Student: A lysine on one helix of the target, a thioesterase, meets three residues of the starting nanobody's CDR2 and framework, plus one from CDR3. What are the sequences?

Target: MDPQTAQKILVDNFAPWVLDLNLTVEEVGARHAVLRLPWDARLARDGGGMSGQAMMAAADTATVIAVSAARDAYGPMTTVQQSTSFQRPVVGADVLVDARVTKLGRRMAFAEITLTAEGADEPAARASTVYALLG

Starting binder: QVQLVESGGGLVQAGGSLRLSCAASGYTSGLRTMGWFRQAPGKEREGVAAMLLDIDIPLYADSVKGRFTISRDKGKNTVYLQMDSLKPEDTATYYCAATGVYRFNKDYDHWGQGTQVTVSS

Tutor: That is target Lys8, with both chains numbered sequentially rather than by an antibody scheme. Every structure and outcome here comes from computation, not experiment. Each step mutates the baseline, the best binder so far.

Student: Does Leu59 to Glu, in CDR2, strengthen the predicted hold?

Tutor: No, predicted binding weakens. Leucine packs against target Gln7 and Lys8. Glutamate pairs with Lys8 but sits near the target's negative Asp12. Binder Tyr60 loses its backbone hydrogen bond to Lys8, and binder Asp62 its salt bridge.

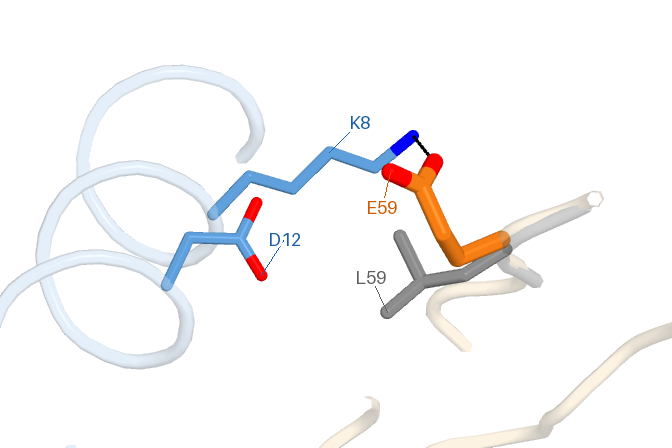
Leu59 to Glu near Lys8 and Asp12, with the old side chain gray, the new orange and target residues blue. Each close-up shows one of several predicted models, with close polar atoms joined by dashes; only those that persist from model to model count as bonds in the text.

Student: Could Leu59 to Phe boost predicted binding?

Tutor: No, it is predicted to reduce binding sharply. The ring keeps leucine's contacts and adds target Val11, but binder Asp62 loses its salt bridge. Extra bulk may disturb the fit.

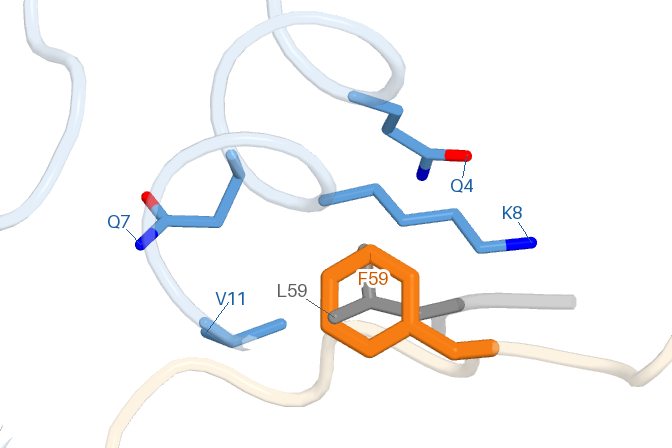
Leu59 to Phe beside target Gln7, Lys8 and Val11.

Student: Does Leu59 to Gly give better modelled affinity?

Tutor: No, predicted affinity is poorer. Glycine has no side chain to pack, and binder Tyr60 and Asp62 both release target Lys8. Leucine may help position them.

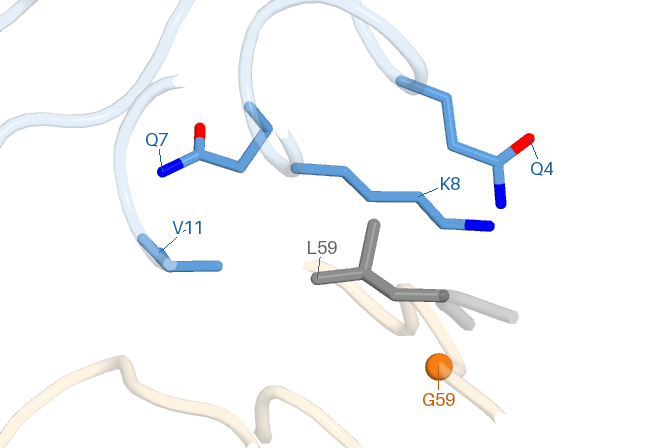
Leu59 to Gly beside target Gln7, Lys8 and Val11.

Student: What is the estimate for Leu52 to Arg, in CDR2, with Arg103 to Ser, in CDR3?

Tutor: The pair is expected to impair binding severely, and no reliable pose emerges. In the baseline, Leu52 packs against target Gln7, while Arg103 touches target Leu19 and pairs with Asp20. Either mutation could be responsible.

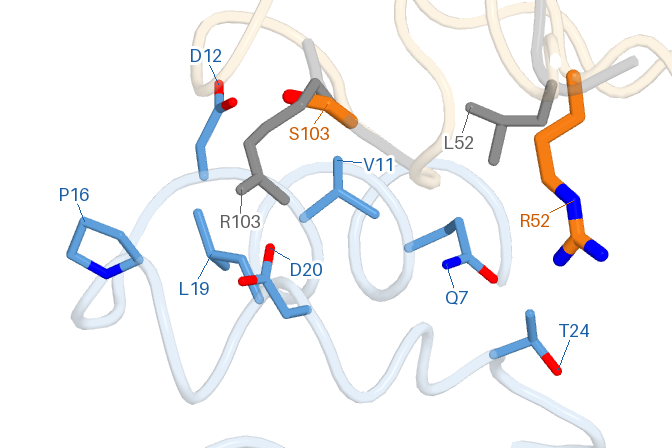
Leu52 to Arg and Arg103 to Ser, overlaid on the earlier pose near target Gln7, Leu19 and Asp20.

Student: Is Lys106 to Asn, in CDR3, predicted to bind more strongly?

Tutor: No, it appears comparable. Asparagine keeps the hydrogen bond to target Asp12's backbone. Lysine's packing there disappears, as do binder Arg103's contacts with Leu19 and Asp20, apparently at little cost.

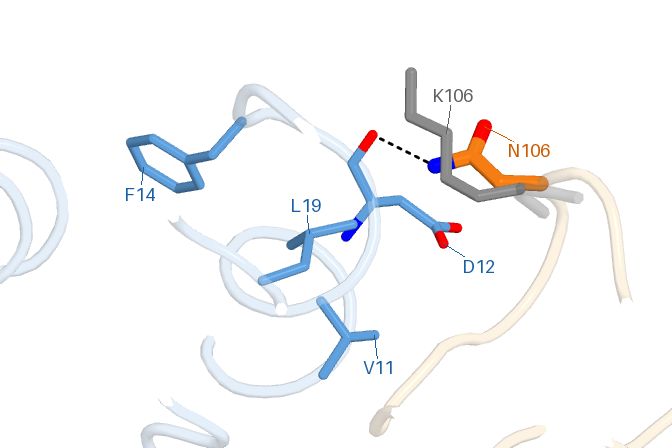
Lys106 to Asn near target Val11 and Asp12.

Student: What do Thr99 to Ser and Val101 to Ile, both in CDR3, mean for engagement?

Tutor: Predicted engagement is stronger, making this the baseline. Position 99 has no steady contact either way. Valine packs against target Asp20 and Asn22, whereas isoleucine only grazes Asp20. Binder Arg32 gains a hydrogen bond to Asn22, and binder Tyr102 trades target Thr24 for Val11. The loop may settle better, but neither mutation can be credited alone.

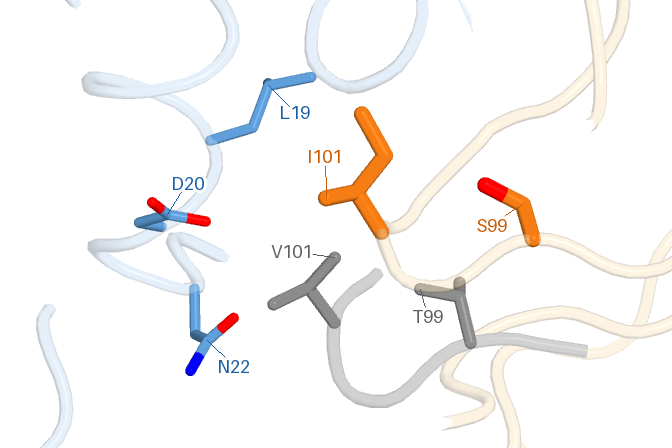
Thr99 to Ser and Val101 to Ile, with target Leu19, Asp20 and Asn22.

Student: Does Leu59 to Thr with Tyr102 to Phe strengthen the predicted hold?

Tutor: No, predicted binding is far weaker, with no dependable pose. One mutation shortens the side chain against target Gln7 and Lys8. The other removes the hydroxyl from a ring lying against target Val11 and Asn22. This step cannot separate them.

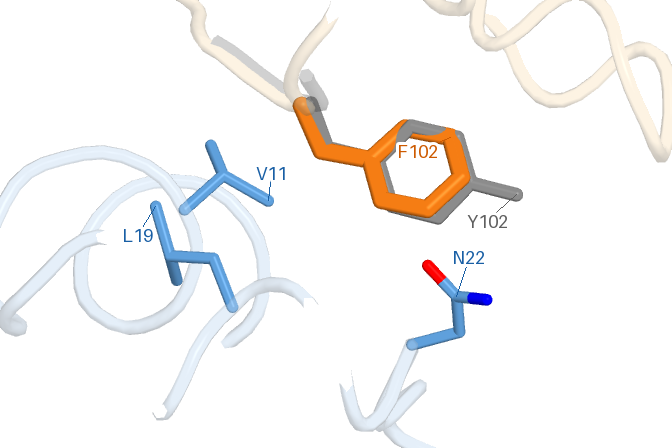
Tyr102 to Phe, overlaid on the earlier pose near target Val11, Leu19 and Asn22.

Student: Could Arg103 to Lys boost predicted binding?

Tutor: No, it is predicted to reduce binding. In this baseline, arginine hydrogen-bonds to target Val11's backbone, while lysine only brushes Val11 and Asp12. Binder Arg32 also loses its bond to Asn22. The charge is unchanged, so arginine's reach and hydrogen bonding may matter.

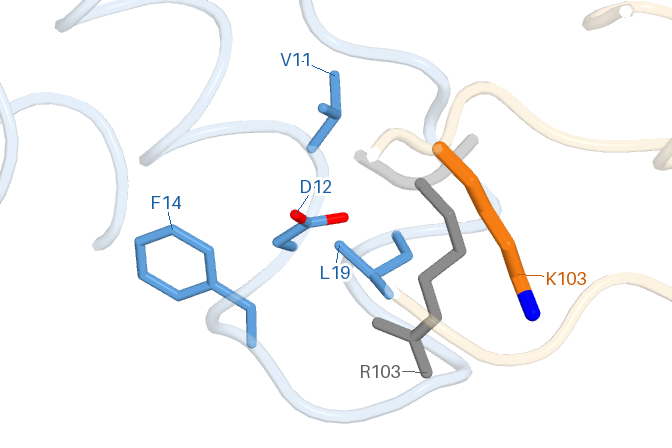
Arg103 to Lys near target Val11 and Asp12.

Student: Does Leu59 to Thr alone give better modelled affinity?

Tutor: No, predicted affinity is far poorer, again without a trustworthy pose. This mutation alone suffices for a drop like the earlier pair's. Short, branched threonine probably cannot reproduce leucine's packing against target Gln7 and Lys8.

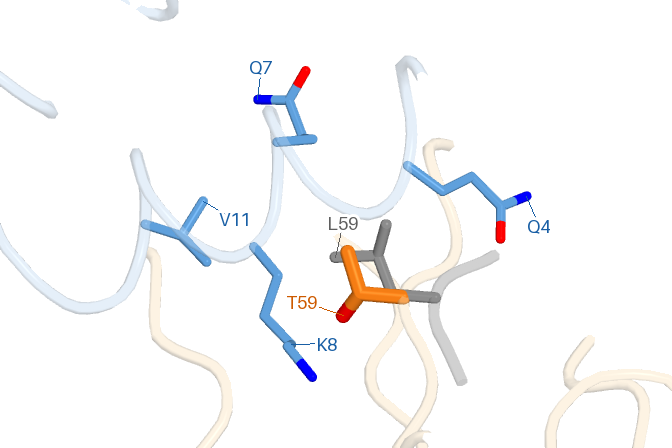
Leu59 to Thr beside target Gln4, Gln7 and Lys8.

Student: What is the estimate for Asp54 to Asn, in CDR2?

Tutor: It is expected to improve binding and becomes the baseline. Aspartate has no steady contact, and asparagine lightly touches target Asn22. Binder Leu52, Ile55 and Tyr102 gain packing against target Val11, Asn22 and Leu19 respectively, though binder Arg32 loses its hydrogen bond. Removing the charge may let the loop sit more snugly.

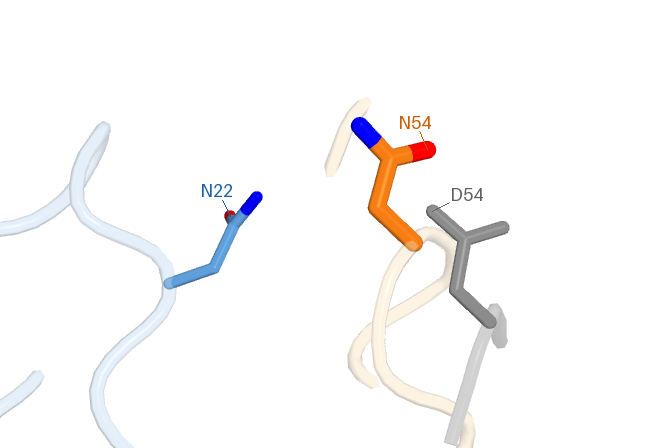
Asp54 to Asn near target Asn22.

Student: Is Leu59 to Tyr with Lys106 to Asn predicted to bind more strongly?

Tutor: No, it is predicted to bind far more weakly. Tyrosine loses target Gln7, and asparagine loses target Asp12. Binder Tyr60 and Asp62 release Lys8, and binder Lys65 loses a salt bridge to target Asp2. Tyrosine is the likelier cause, since Lys106 to Asn was neutral on an earlier baseline.

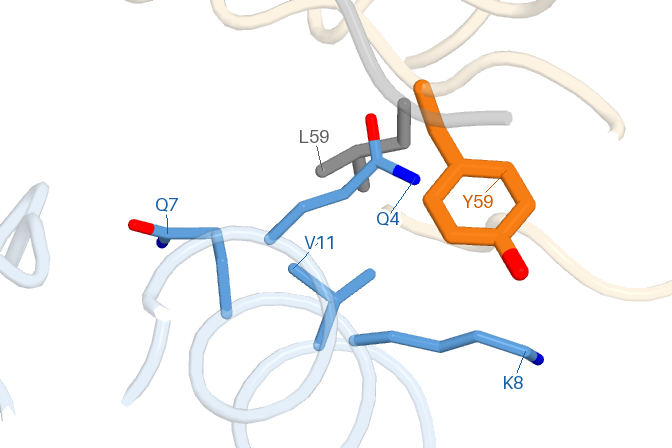
Leu59 to Tyr beside target Gln4, Gln7 and Lys8.

Student: What do Tyr102 to Glu and Phe104 to Tyr mean for predicted engagement?

Tutor: Probably no change. Glutamate keeps the packing against target Val11 and Leu19 but drops the hydrogen bond to Asn22. Either ring at 104 lies against target Lys8, with the backbone bonded to Asp12, so the added hydroxyl seems to contribute little.

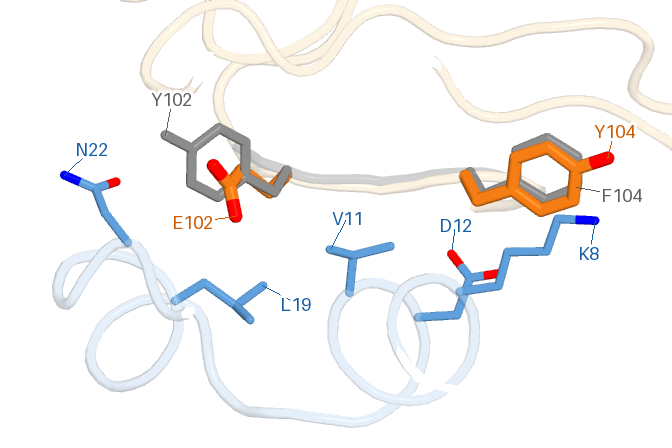
Tyr102 to Glu and Phe104 to Tyr, with target Lys8, Val11, Asp12, Leu19 and Asn22.

Student: Does Tyr102 to Glu with Asn105 to Ser strengthen the predicted hold?

Tutor: No, predicted binding stays roughly where it was. Glutamate behaves as before. Serine retains the backbone hydrogen bond to target Asp12 and adds another, without a net gain for the pair.

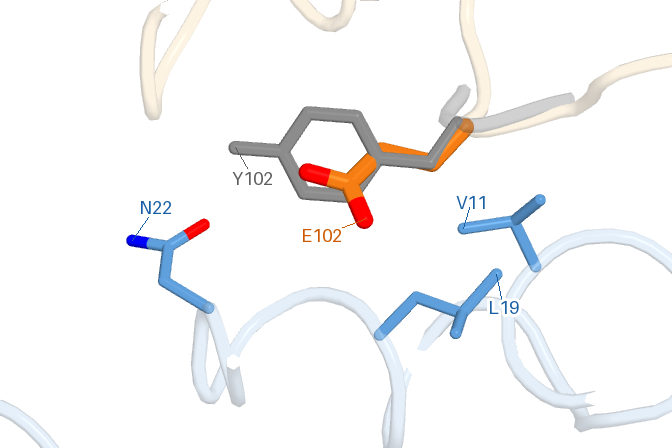
Tyr102 to Glu near target Val11, Leu19 and Asn22.

Student: Could Ile55 to Arg with Pro58 to Ala, both in CDR2, boost predicted binding?

Tutor: No, binding is expected to stay level. Isoleucine packs against target Asn22 and Thr24. Arginine hydrogen-bonds to Thr24 and pairs with target Glu26, but approaches the target's positive Arg36. Alanine's backbone bonds to target Gln4, which proline only grazes. Gains may be offset by repulsion and lost packing elsewhere.

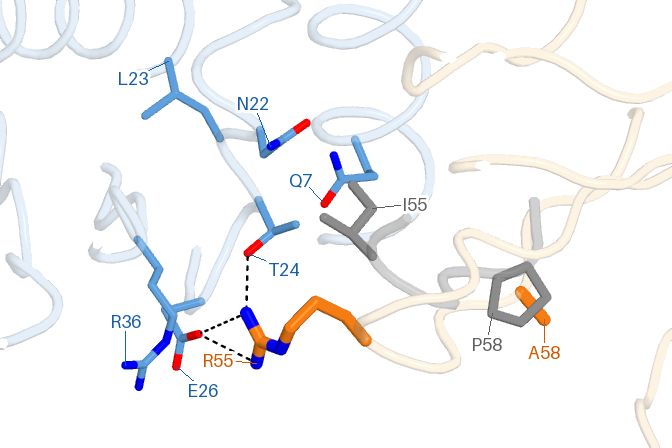
Ile55 to Arg and Pro58 to Ala, with target Asn22, Thr24, Glu26 and Arg36.

Student: Does Ile55 to Met give better modelled affinity?

Tutor: No, predicted affinity is about equal. Methionine keeps target Asn22 and loses Thr24, suggesting a tolerant position.

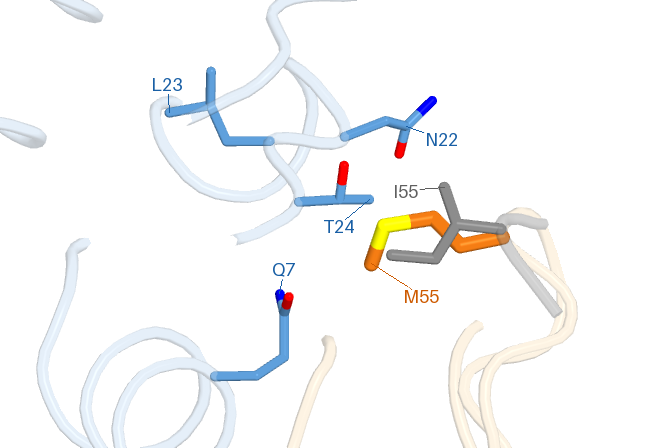
Ile55 to Met near target Asn22 and Thr24.

Student: What is the estimate for Tyr102 to Gln?

Tutor: It is expected to improve binding and becomes the baseline. Like tyrosine, glutamine packs against target Val11 and Leu19 and hydrogen-bonds to Asn22, a bond the glutamate variants lack. The contacts alone do not explain its advantage over tyrosine.

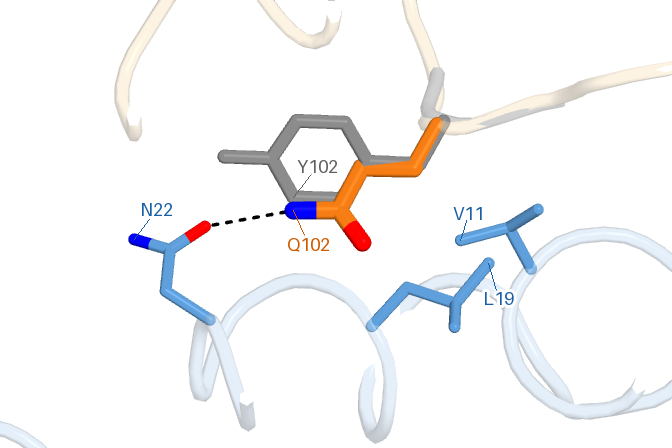
Tyr102 to Gln near target Val11, Leu19 and Asn22.

Student: Which design is best overall?

Tutor: That one, carrying Asp54 to Asn, Thr99 to Ser, Val101 to Ile and Tyr102 to Gln. It is predicted to bind far better than the start, with a confidently modelled interface.

Final binder: QVQLVESGGGLVQAGGSLRLSCAASGYTSGLRTMGWFRQAPGKEREGVAAMLLNIDIPLYADSVKGRFTISRDKGKNTVYLQMDSLKPEDTATYYCAASGIQRFNKDYDHWGQGTQVTVSS

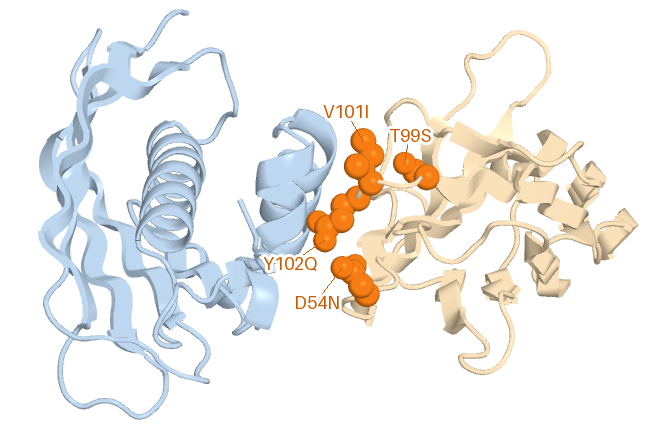
The final complex, with the target pale blue, the binder pale orange and the changed side chains as orange spheres.

Student: So what does this target want from a binder?

Tutor: The predictions favor leucine at binder position 59, against target Gln4, Gln7 and Lys8. Beside it, binder Tyr60's backbone and acidic Asp62 hold Lys8, and basic Lys65 meets target Asp2. In CDR3, they favor a ring at 104 against Lys8, with the backbone of 104 and 105 bonded to target Asp12.

Around target Asn22, they favor neutral amides: Asn54, and Gln102, which also covers target Val11 and Leu19. Ser99 and Ile101 are supported as a pair, while positions 55, 105 and 106 seem more forgiving.

They argue against smaller, aromatic or acidic replacements for Leu59, lysine at 103, and Arg52 combined with Ser103. An extra salt bridge or hydrogen bond offers no assured gain, especially beside a like charge.